The target is a DinB-like domain-containing protein from the Terrabacteria group.

Target sequence: MDALVTSLTQVLDLLHDDILAAVDPLKDEEVNWVHPPLSNTIGILLRHIAASERYWIGEVAGGRVMHRVRSTEFGRERLSKAPLVDDLRHAHTEVREVVQKLTGADLMAEIEVDLRGSRRRATRAWVVMYSMQHTGYHLGQIQLFKKMATSR

Starting binder sequence: MALFTEEDIRRVLKRLRKAMKNYRKNPDDEKAQKEFAEAFLAKVRLSAATGQDFPFDDDDDDD

Computed backbone of the complex, before any changes:
């Protein structure tokens, strides 16, 4: 197994462990809490992370068909933590499997991606890493929202 | 006292840029593979700790 594949798998696992640890003590009330100047909740972010990783790692990098509809990720309905966590665990398993099947040649291969409406070429490694850094960014938001929601 | 100074942020992002360039030149080199992953992890941790999005951009302009 390519050493980058092994390392990226470890990064993915660490990110998911950190997300699950962050939300474990939260109740549904806190998962749905909205800081006044913002519109996203921890629940929305959990749903978004799962869908985003499935798309970028599962579909773009891995060739699986995911049928992502991004706008549905940001719906304002009240969410339940348990099914969100369950879906995130399932997404983790799915995308982890994709990463572990990649070879060094797969990682070097360039594929066409649509990034913010602009088509460009990127390596499969870039796509996987783009997805993981995006997850890390949202983990940081989850940690911040958790502090705000629980300090009152 | 901040967890990350501006100098720390600059160091993490510079390390990642260098590691990406080295990986592209030597993709089969195990040292380049590991350094890229470690520099990437450092960047991910920076984003998680600060709550800021430091865009991961490998097509950045030449200087």
């Amino acid at each position: 197994m390519d050493a980058l594949v092994t390392s990226l798998t470890q990064v993915l696992d660490l990110l998911h462990d950190d997300i699950l640890a962050a939300v474990d003590p939260l109740k549904d009330e806190e998962v749905n809490w909205v800081h006044p100047p913002l519109s996203n909740t921890i629940g929305i972010l959990l749903r978004h992370i799962a869908a985003s990783e499935r798309y970028w790692i599962g579909e773009v990098a891995g060739g699986r068909v995911m049928h992502r509809v991004r706008s549905t990720e940001f719906g304002r309905e009240r969410l339940s933590k348990a099914p969100l966590v369950d879906d995130l665990r399932h997404a983790h398993t799915e995308v982890r499997e994709v990463v572990q099947k990649l070879t060094g040649a797969d990682l070097m291969a360039e594929i066409e991606v649509d990034l913010r409406g602009s088509r460009r070429r990127a390596t499969r490694a870039w796509v996987v890493m783009y997805s993981m850094q995006h997850t890390g960014y949202h983990l940081g938001q989850i940690q911040l929202f958790k502090k705000m929601a629980t300090s009152r | 006292m901040a967890l990350f100074t501006e100098e720390d942020i600059r160091r993490v992002l510079k390390r990642l840029r260098k590691a990406m360039k080295n990986y592209r030149k030597n993709p089969d080199d195990e040292k380049a593979q590991k350094e890229f992953a470690e520099a990437f992890l450092a960047k991910v941790r920076l984003s998680a700790a600060t709550g800021q999005d430091f865009p991961f951009d490998d097509d950045d302009d030449d200087d």

The structures and binding effects described here may be plausible, but all were computed and none measured.

## Step 1: Lys34→Leu and Val44→Lys

Both edits fell in the binder's second helix. The starting design could not be placed reliably on the target, so neither old residue had known partners. The variant ranked worse. Its placement was just as uncertain, leaving no contacts to explain the result, and the starting design remained the template.

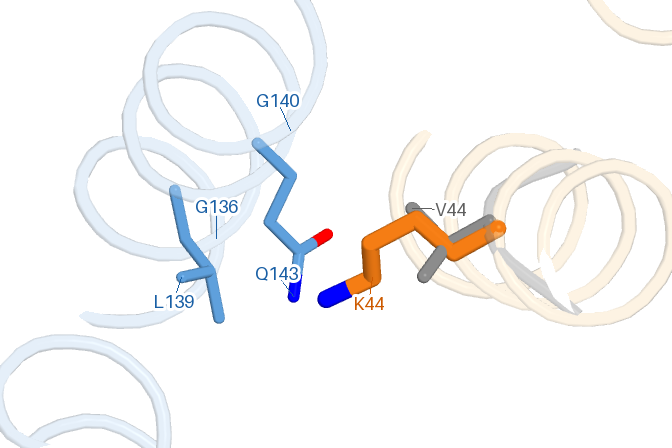
Val44→Lys near target Gly136, Leu139, Gly140 and Gln143, with the old binder overlaid on the new pose (old side chain gray, new orange, target residues blue). These views use one predicted model apiece and draw its polar contacts as dashes; the text follows the consensus of the predictions, so the two can differ.

## Step 2: Gly51→Ala and Asp53→Leu

These residues, at the end of the second helix, also had no known partners. The pair was predicted to boost binding greatly and became the template. The binder now had a defined pose, with Ala51 against target Tyr137, Gly140 and Gln141, while Leu53 made no lasting contact. Alanine favors a helix more than glycine and can fit close to a neighboring backbone, though neither edit was tested alone.

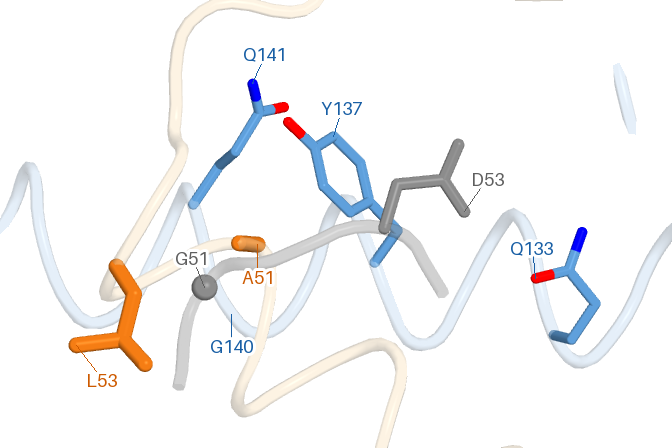
Gly51→Ala and Asp53→Leu, with target Gln133, Tyr137, Gly140 and Gln141.

## Step 3: Phe36→Leu

Phe36, on the second helix, lay against target Leu4 and Met129. Leucine outperformed it in silico and was carried forward. It kept both partners, and binder Asp63 gained a salt bridge to target Arg70. A smaller, more flexible side chain may fit this hydrophobic patch more comfortably.

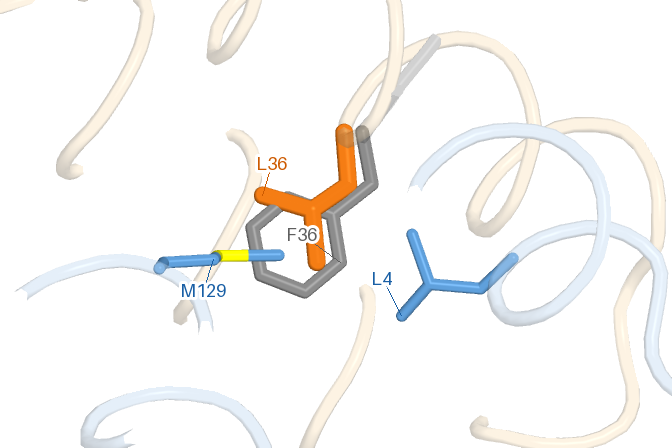
Phe36→Leu, with target Leu4 and Met129.

## Step 4: Lys43→Ala and Phe54→Thr

Lys43, on the same helix, hydrogen-bonded to target Gln133, and Phe54, in the binder's tail, grazed target Tyr137. The result was a predicted loss, so both edits were dropped. Ala43 had no stable partner, Thr54 only brushed target Leu144, and binder Val44 came away from Gln133. Losing the hydrogen bond may have outweighed the contacts gained elsewhere, but the threonine could share the blame.

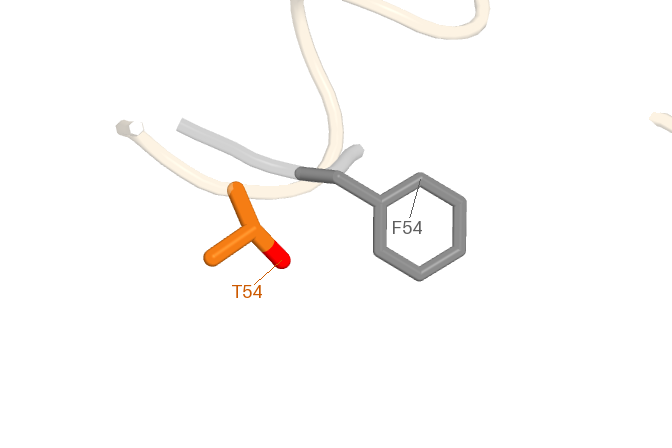
Phe54→Thr, with no target residue near enough to draw.

## Step 5: Ala37→Ser and Asp59→Tyr

Helical Ala37 lightly touched target Leu4 and Ser7. Asp59, in the acidic tail, hydrogen-bonded to target His48 and His138 and formed a salt bridge with Arg70. The variant ranked about level, and the template stood. Ser37 hydrogen-bonded to Ser7, while Tyr59 traded the polar network for packing on target Tyr137. Gains and losses may have canceled.

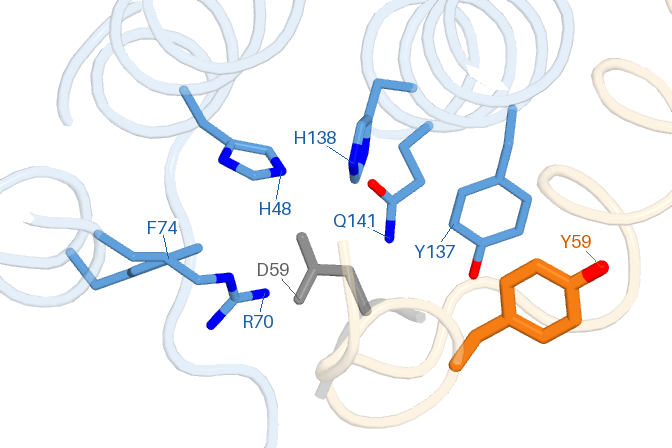
Asp59→Tyr, with target residues including His48, Arg70, Tyr137 and His138.

## Step 6: Asp60→Glu

Asp60, also in the tail, made only glancing contact with target Arg70, Arg116 and His134. Predicted binding was essentially unchanged, and the edit was not kept. Glu60 found no regular partner, and binder Asp61 lost its salt bridge to Arg70. The side chain at position 60 seemed to contribute little.

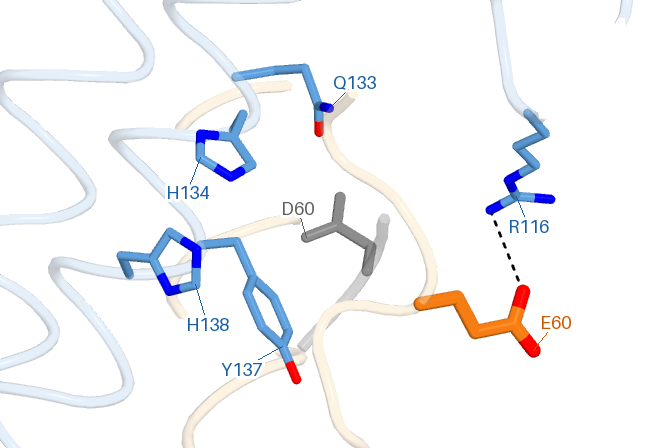
Asp60→Glu, with target residues including Arg116 and His134.

## Step 7: Pro55→Leu

Pro55, early in the tail, rested on target Leu144. Leucine ranked about the same, so proline stayed. Leu55 reached target Leu38 and Met148 instead, and binder Asp61 again lost its salt bridge. One hydrophobic contact apparently served about as well as another.

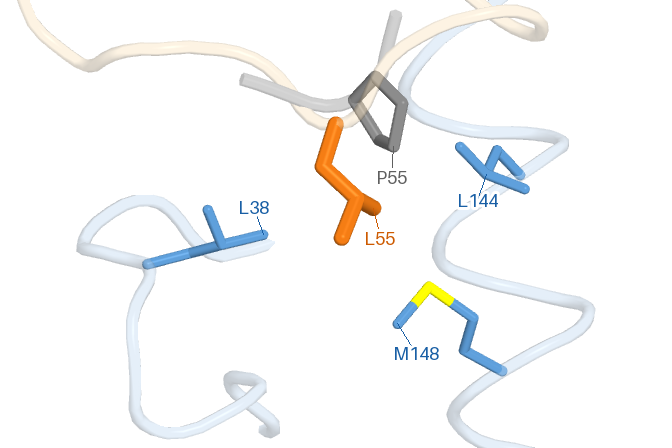
Pro55→Leu, with target Leu38, Leu144 and Met148.

## Step 8: Ala37→Val

Ala37 sat just within reach of target Leu4 and Ser7. Valine was predicted to diminish binding sharply and was discarded. It pressed on Ser7, while binder Gln33 lost target Asp2 and Ala3, and binder Val44 lost target Leu15. With serine tolerated earlier, the likely problem was a branched side chain nudging the helix out of place.

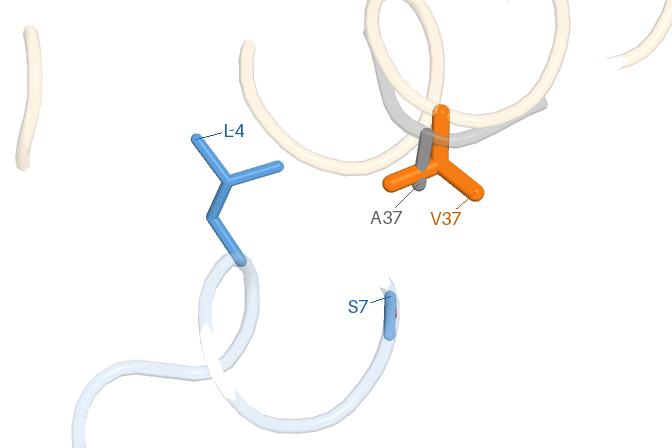
Ala37→Val, with target Leu4 and Ser7.

## Step 9: Phe40→Tyr

Phe40, midway along the second helix, nestled among target Leu8, Met129 and Met132. Tyrosine underperformed by a wide margin in silico and was rejected. It hydrogen-bonded to the target backbone at Met129 and Tyr130 and packed on Met129 and Gln133, but left Leu8 and Met132. The added hydroxyl probably kept the ring from settling into its hydrophobic pocket.

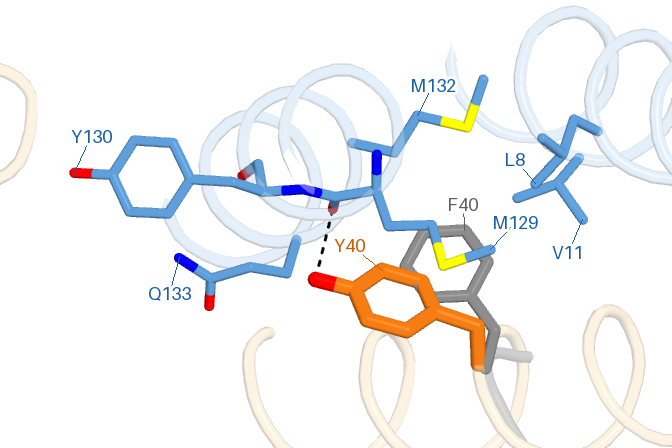
Phe40→Tyr, with target residues including Leu8, Met129, Tyr130 and Met132.

## Step 10: Ala51→Leu and Asp61→Tyr

Ala51 fitted against target Tyr137, Gly140 and Gln141. In the tail, Asp61 formed a salt bridge with target Arg70 and backbone hydrogen bonds with Arg116 and Tyr130. The pair ranked far worse and was dropped. The binder no longer had a reliable pose. Leucine may have been too large beside Gly140, though tyrosine also replaced a charge with bulk.

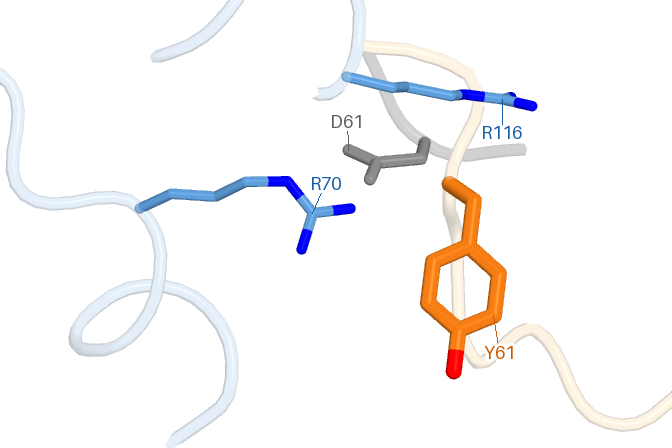
Asp61→Tyr, with target Arg70 and Arg116.

## Step 11: Ser47→Pro and Asp61→Asn

Ser47, within the second helix, hydrogen-bonded to target Gln133 and leaned on Tyr137, while Asp61 paired with target Arg70. A large predicted loss left the template unchanged. Neither new residue held a contact, and the pose shifted, taking binder Ala51 off target Gly140. Proline disrupts helices and is a natural suspect, but the lost charge may also have mattered.

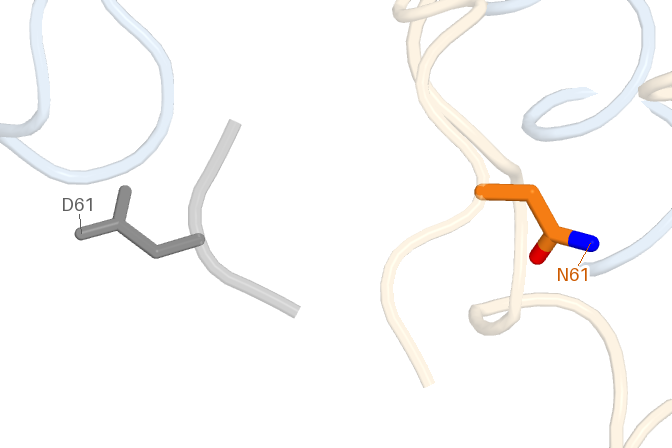
Asp61→Asn, with the old binder overlaid on the new pose and no target residue near enough to draw.

## Step 12: Lys43→Leu

This edit replaced the lysine that hydrogen-bonded to target Gln133. The variant ranked much worse and was set aside. Leu43 touched Gln133 but could not hydrogen-bond to it, and binder Val44 lost its contact there. Both effects had also accompanied alanine in step 4, suggesting that this spot favors a long hydrogen-bond donor.

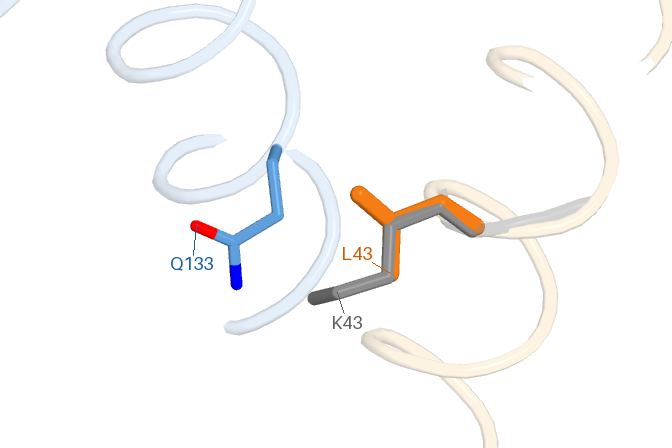
Lys43→Leu, with target Gln133.

## Step 13: Gln33→Tyr and Leu41→Phe

On the second helix, Gln33 hydrogen-bonded to target Asp2 and lay along Ala3 and Leu4, while Leu41 skimmed target Val11 and Leu14. The edits were predicted to diminish binding severely and were not retained. No dependable pose emerged. Two aromatic rings may have crowded the target's first helix, but there were no contacts to confirm it.

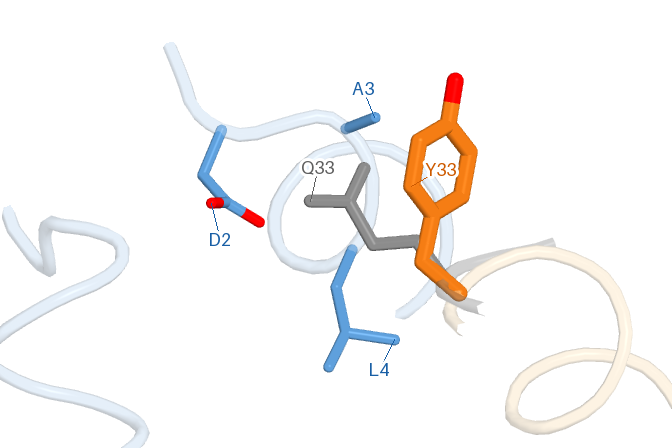
Gln33→Tyr, with target Asp2, Ala3 and Leu4.

## Step 14: Phe40→Trp

Phe40 occupied the pocket formed by target Leu8, Met129 and Met132. Tryptophan ranked far below it and was discarded. Like tyrosine, it packed on Met129 and Gln133 instead, and binder Arg24 also lost target Met108. The pocket seemed ill suited to a larger, more polar ring.

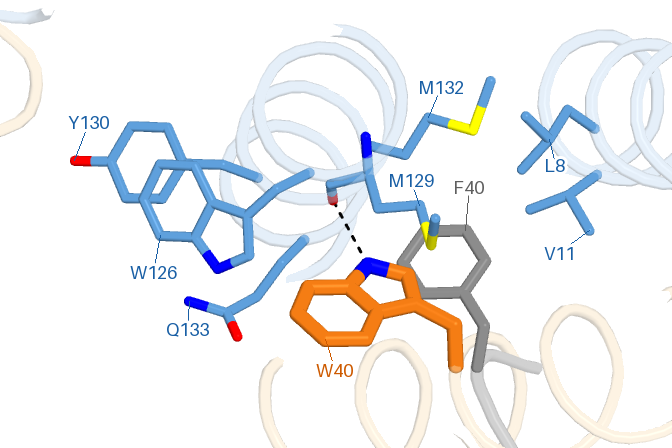
Phe40→Trp, with target residues including Leu8, Met129, Met132 and Gln133.

## Step 15: Asp61→Glu

Asp61 linked the tail to target Arg70, Arg116 and Tyr130. Glutamate made no clear difference in silico, so aspartate remained. Glu61 gave up those bonds and lay against target His134. This particular salt bridge therefore looked dispensable, perhaps because the tail had other acidic groups to offer.

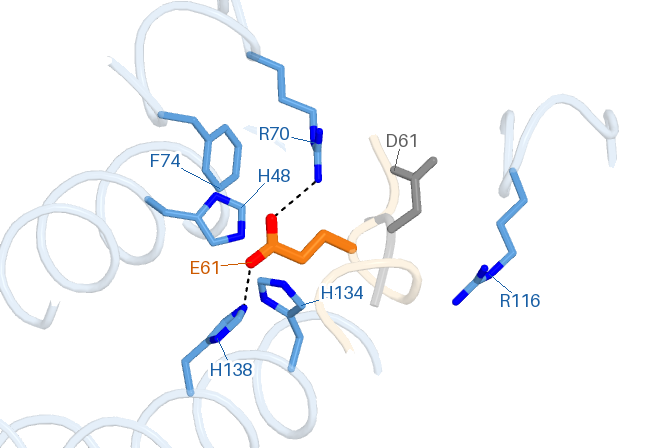
Asp61→Glu, with target residues including Arg70, Arg116 and His134.

## Step 16: Phe40→Tyr and Asp59→Glu

Phe40 contacted target Leu8, Met129 and Met132, and Asp59 engaged target His48, His138 and Arg70. The combination brought a steep predicted loss and was dropped. Tyr40 bonded to the Met129 backbone but again left Leu8 and Met132, while Glu59 merely grazed target Tyr137. Given step 9, tyrosine alone could account for the result.

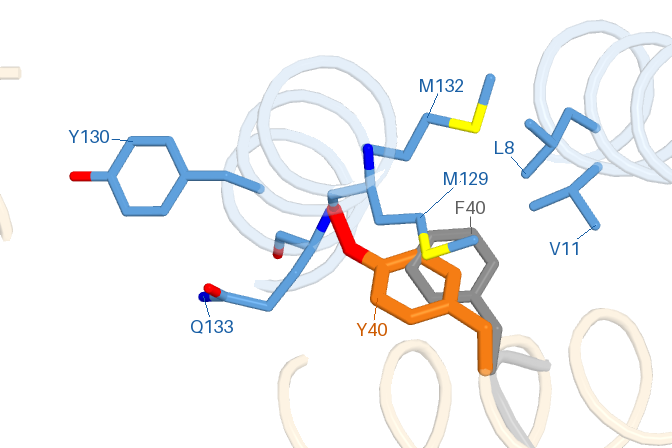
Phe40→Tyr, with target residues including Leu8, Met129, Met132 and Gln133.

## Step 17: Phe40→Tyr and Leu41→Phe

Phe40 filled its pocket, and neighboring Leu41 lightly touched target Val11 and Leu14. This pair underperformed heavily in silico, and the template stood. Phe41 packed more fully on both partners, but Tyr40 kept only target Met129. Any benefit at position 41 apparently could not make up for the poorly filled pocket.

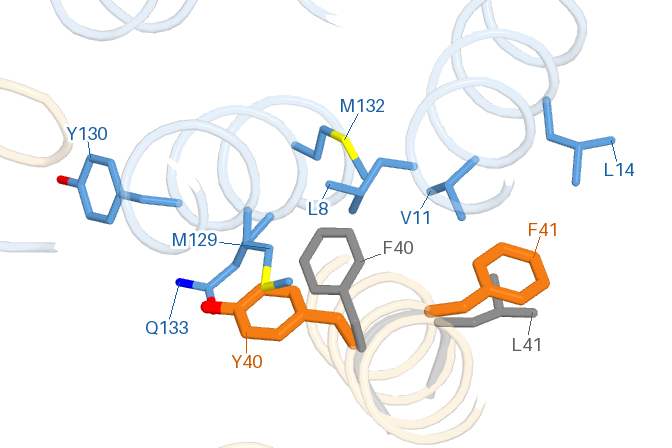
Phe40→Tyr and Leu41→Phe, with target residues including Leu8, Val11, Leu14, Met129 and Met132.

## Step 18: Leu41→Ile and Asp59→Asn

Leu41 had only a loose hold on target Val11 and Leu14, while Asp59 bonded to target His48, His138 and Arg70. The variant ranked better and became the template. Ile41 packed on Val11. Asn59 hydrogen-bonded to target Asn40, rested on Phe74 and reached Arg70 through a backbone hydrogen bond.

The binder's tail rearranged, with Asp61 taking over the two histidines, Asp58 pairing with target Arg116 and Asp62 bonding to target Trp56, although Asp63 lost its salt bridge. Closer helix packing, a better-seated tail or both could explain the predicted gain.

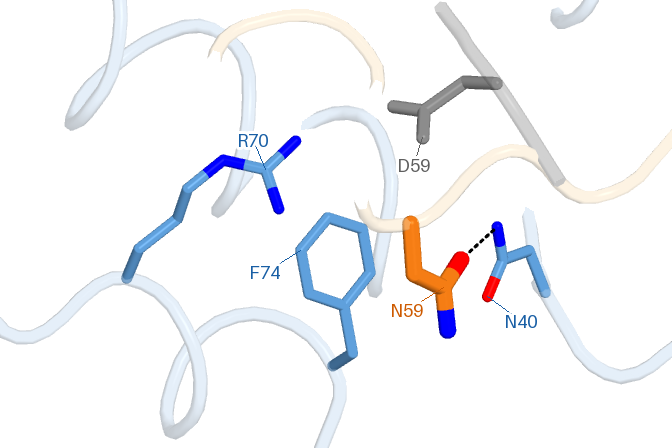
Asp59→Asn, with target Asn40, Arg70 and Phe74 and the old binder overlaid on the new pose.

## Step 19: Arg24→Lys and Pro55→Glu

Arg24, on the binder's first helix, lay on target Met108 and formed a salt bridge with Glu110. Pro55 sat on target Leu144. The edits ranked far worse and were rejected. Lys24 kept both partners and added target Thr123, but Glu55 made no lasting contact, and binder Phe56 and Asp57 lost their hold on target Gln141, Leu38 and Ser39. A charge beside a hydrophobic patch seems the likelier cause, though the edits were not separated.

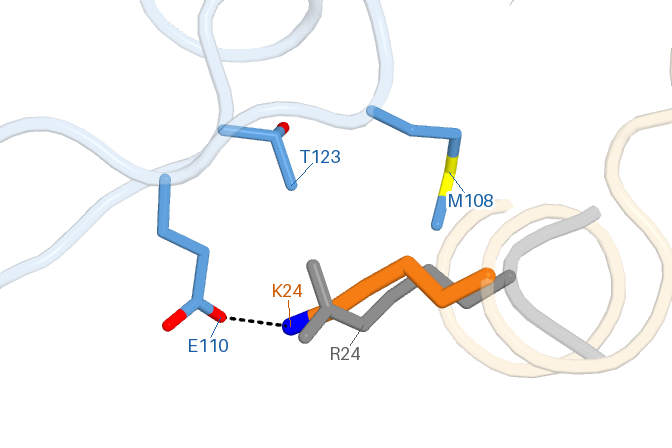
Arg24→Lys, with target Met108, Glu110 and Thr123.

## What this target wants

The best design came from step 18. It carried Phe36→Leu, Leu41→Ile, Gly51→Ala, Asp53→Leu and Asp59→Asn, and ranked far above the start with a confidently predicted interface.

Final binder sequence: MALFTEEDIRRVLKRLRKAMKNYRKNPDDEKAQKELAEAFIAKVRLSAATAQLFPFDDNDDDD

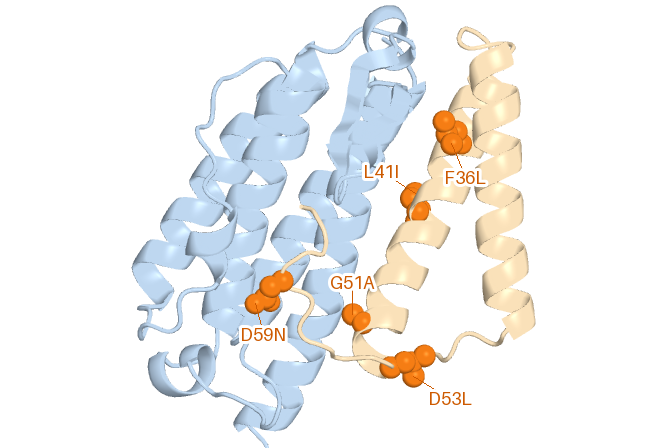
The final complex, with the target pale blue, the binder pale orange and side chains that differ from the start as orange spheres.

The predictions favor a closely fitted hydrophobic face on the binder's second helix: Leu36 on target Leu4 and Met129, Phe40 among target Leu8, Met129 and Met132, and Ile41 on target Val11. They favor small residues at binder positions 37 and 51, and hydrogen-bonding ones at 43 and 47, facing target Gln133. The binder's first helix adds Met20, Tyr23 and Arg24 against target Met129, Met108 and Glu110.

In the tail, the models favor a nonpolar residue at 55 and a mostly acidic stretch facing the target's histidines and Arg68, Arg70 and Arg116, with room for a neutral asparagine at 59. Individual salt bridges there appeared exchangeable.

The clearest things to avoid, according to the predictions, are tyrosine or tryptophan at 40, valine at 37 and leucine at 43. Bulk at 33 or 51, proline at 47 and glutamate at 55 are also suspect, though each was tried only alongside another edit.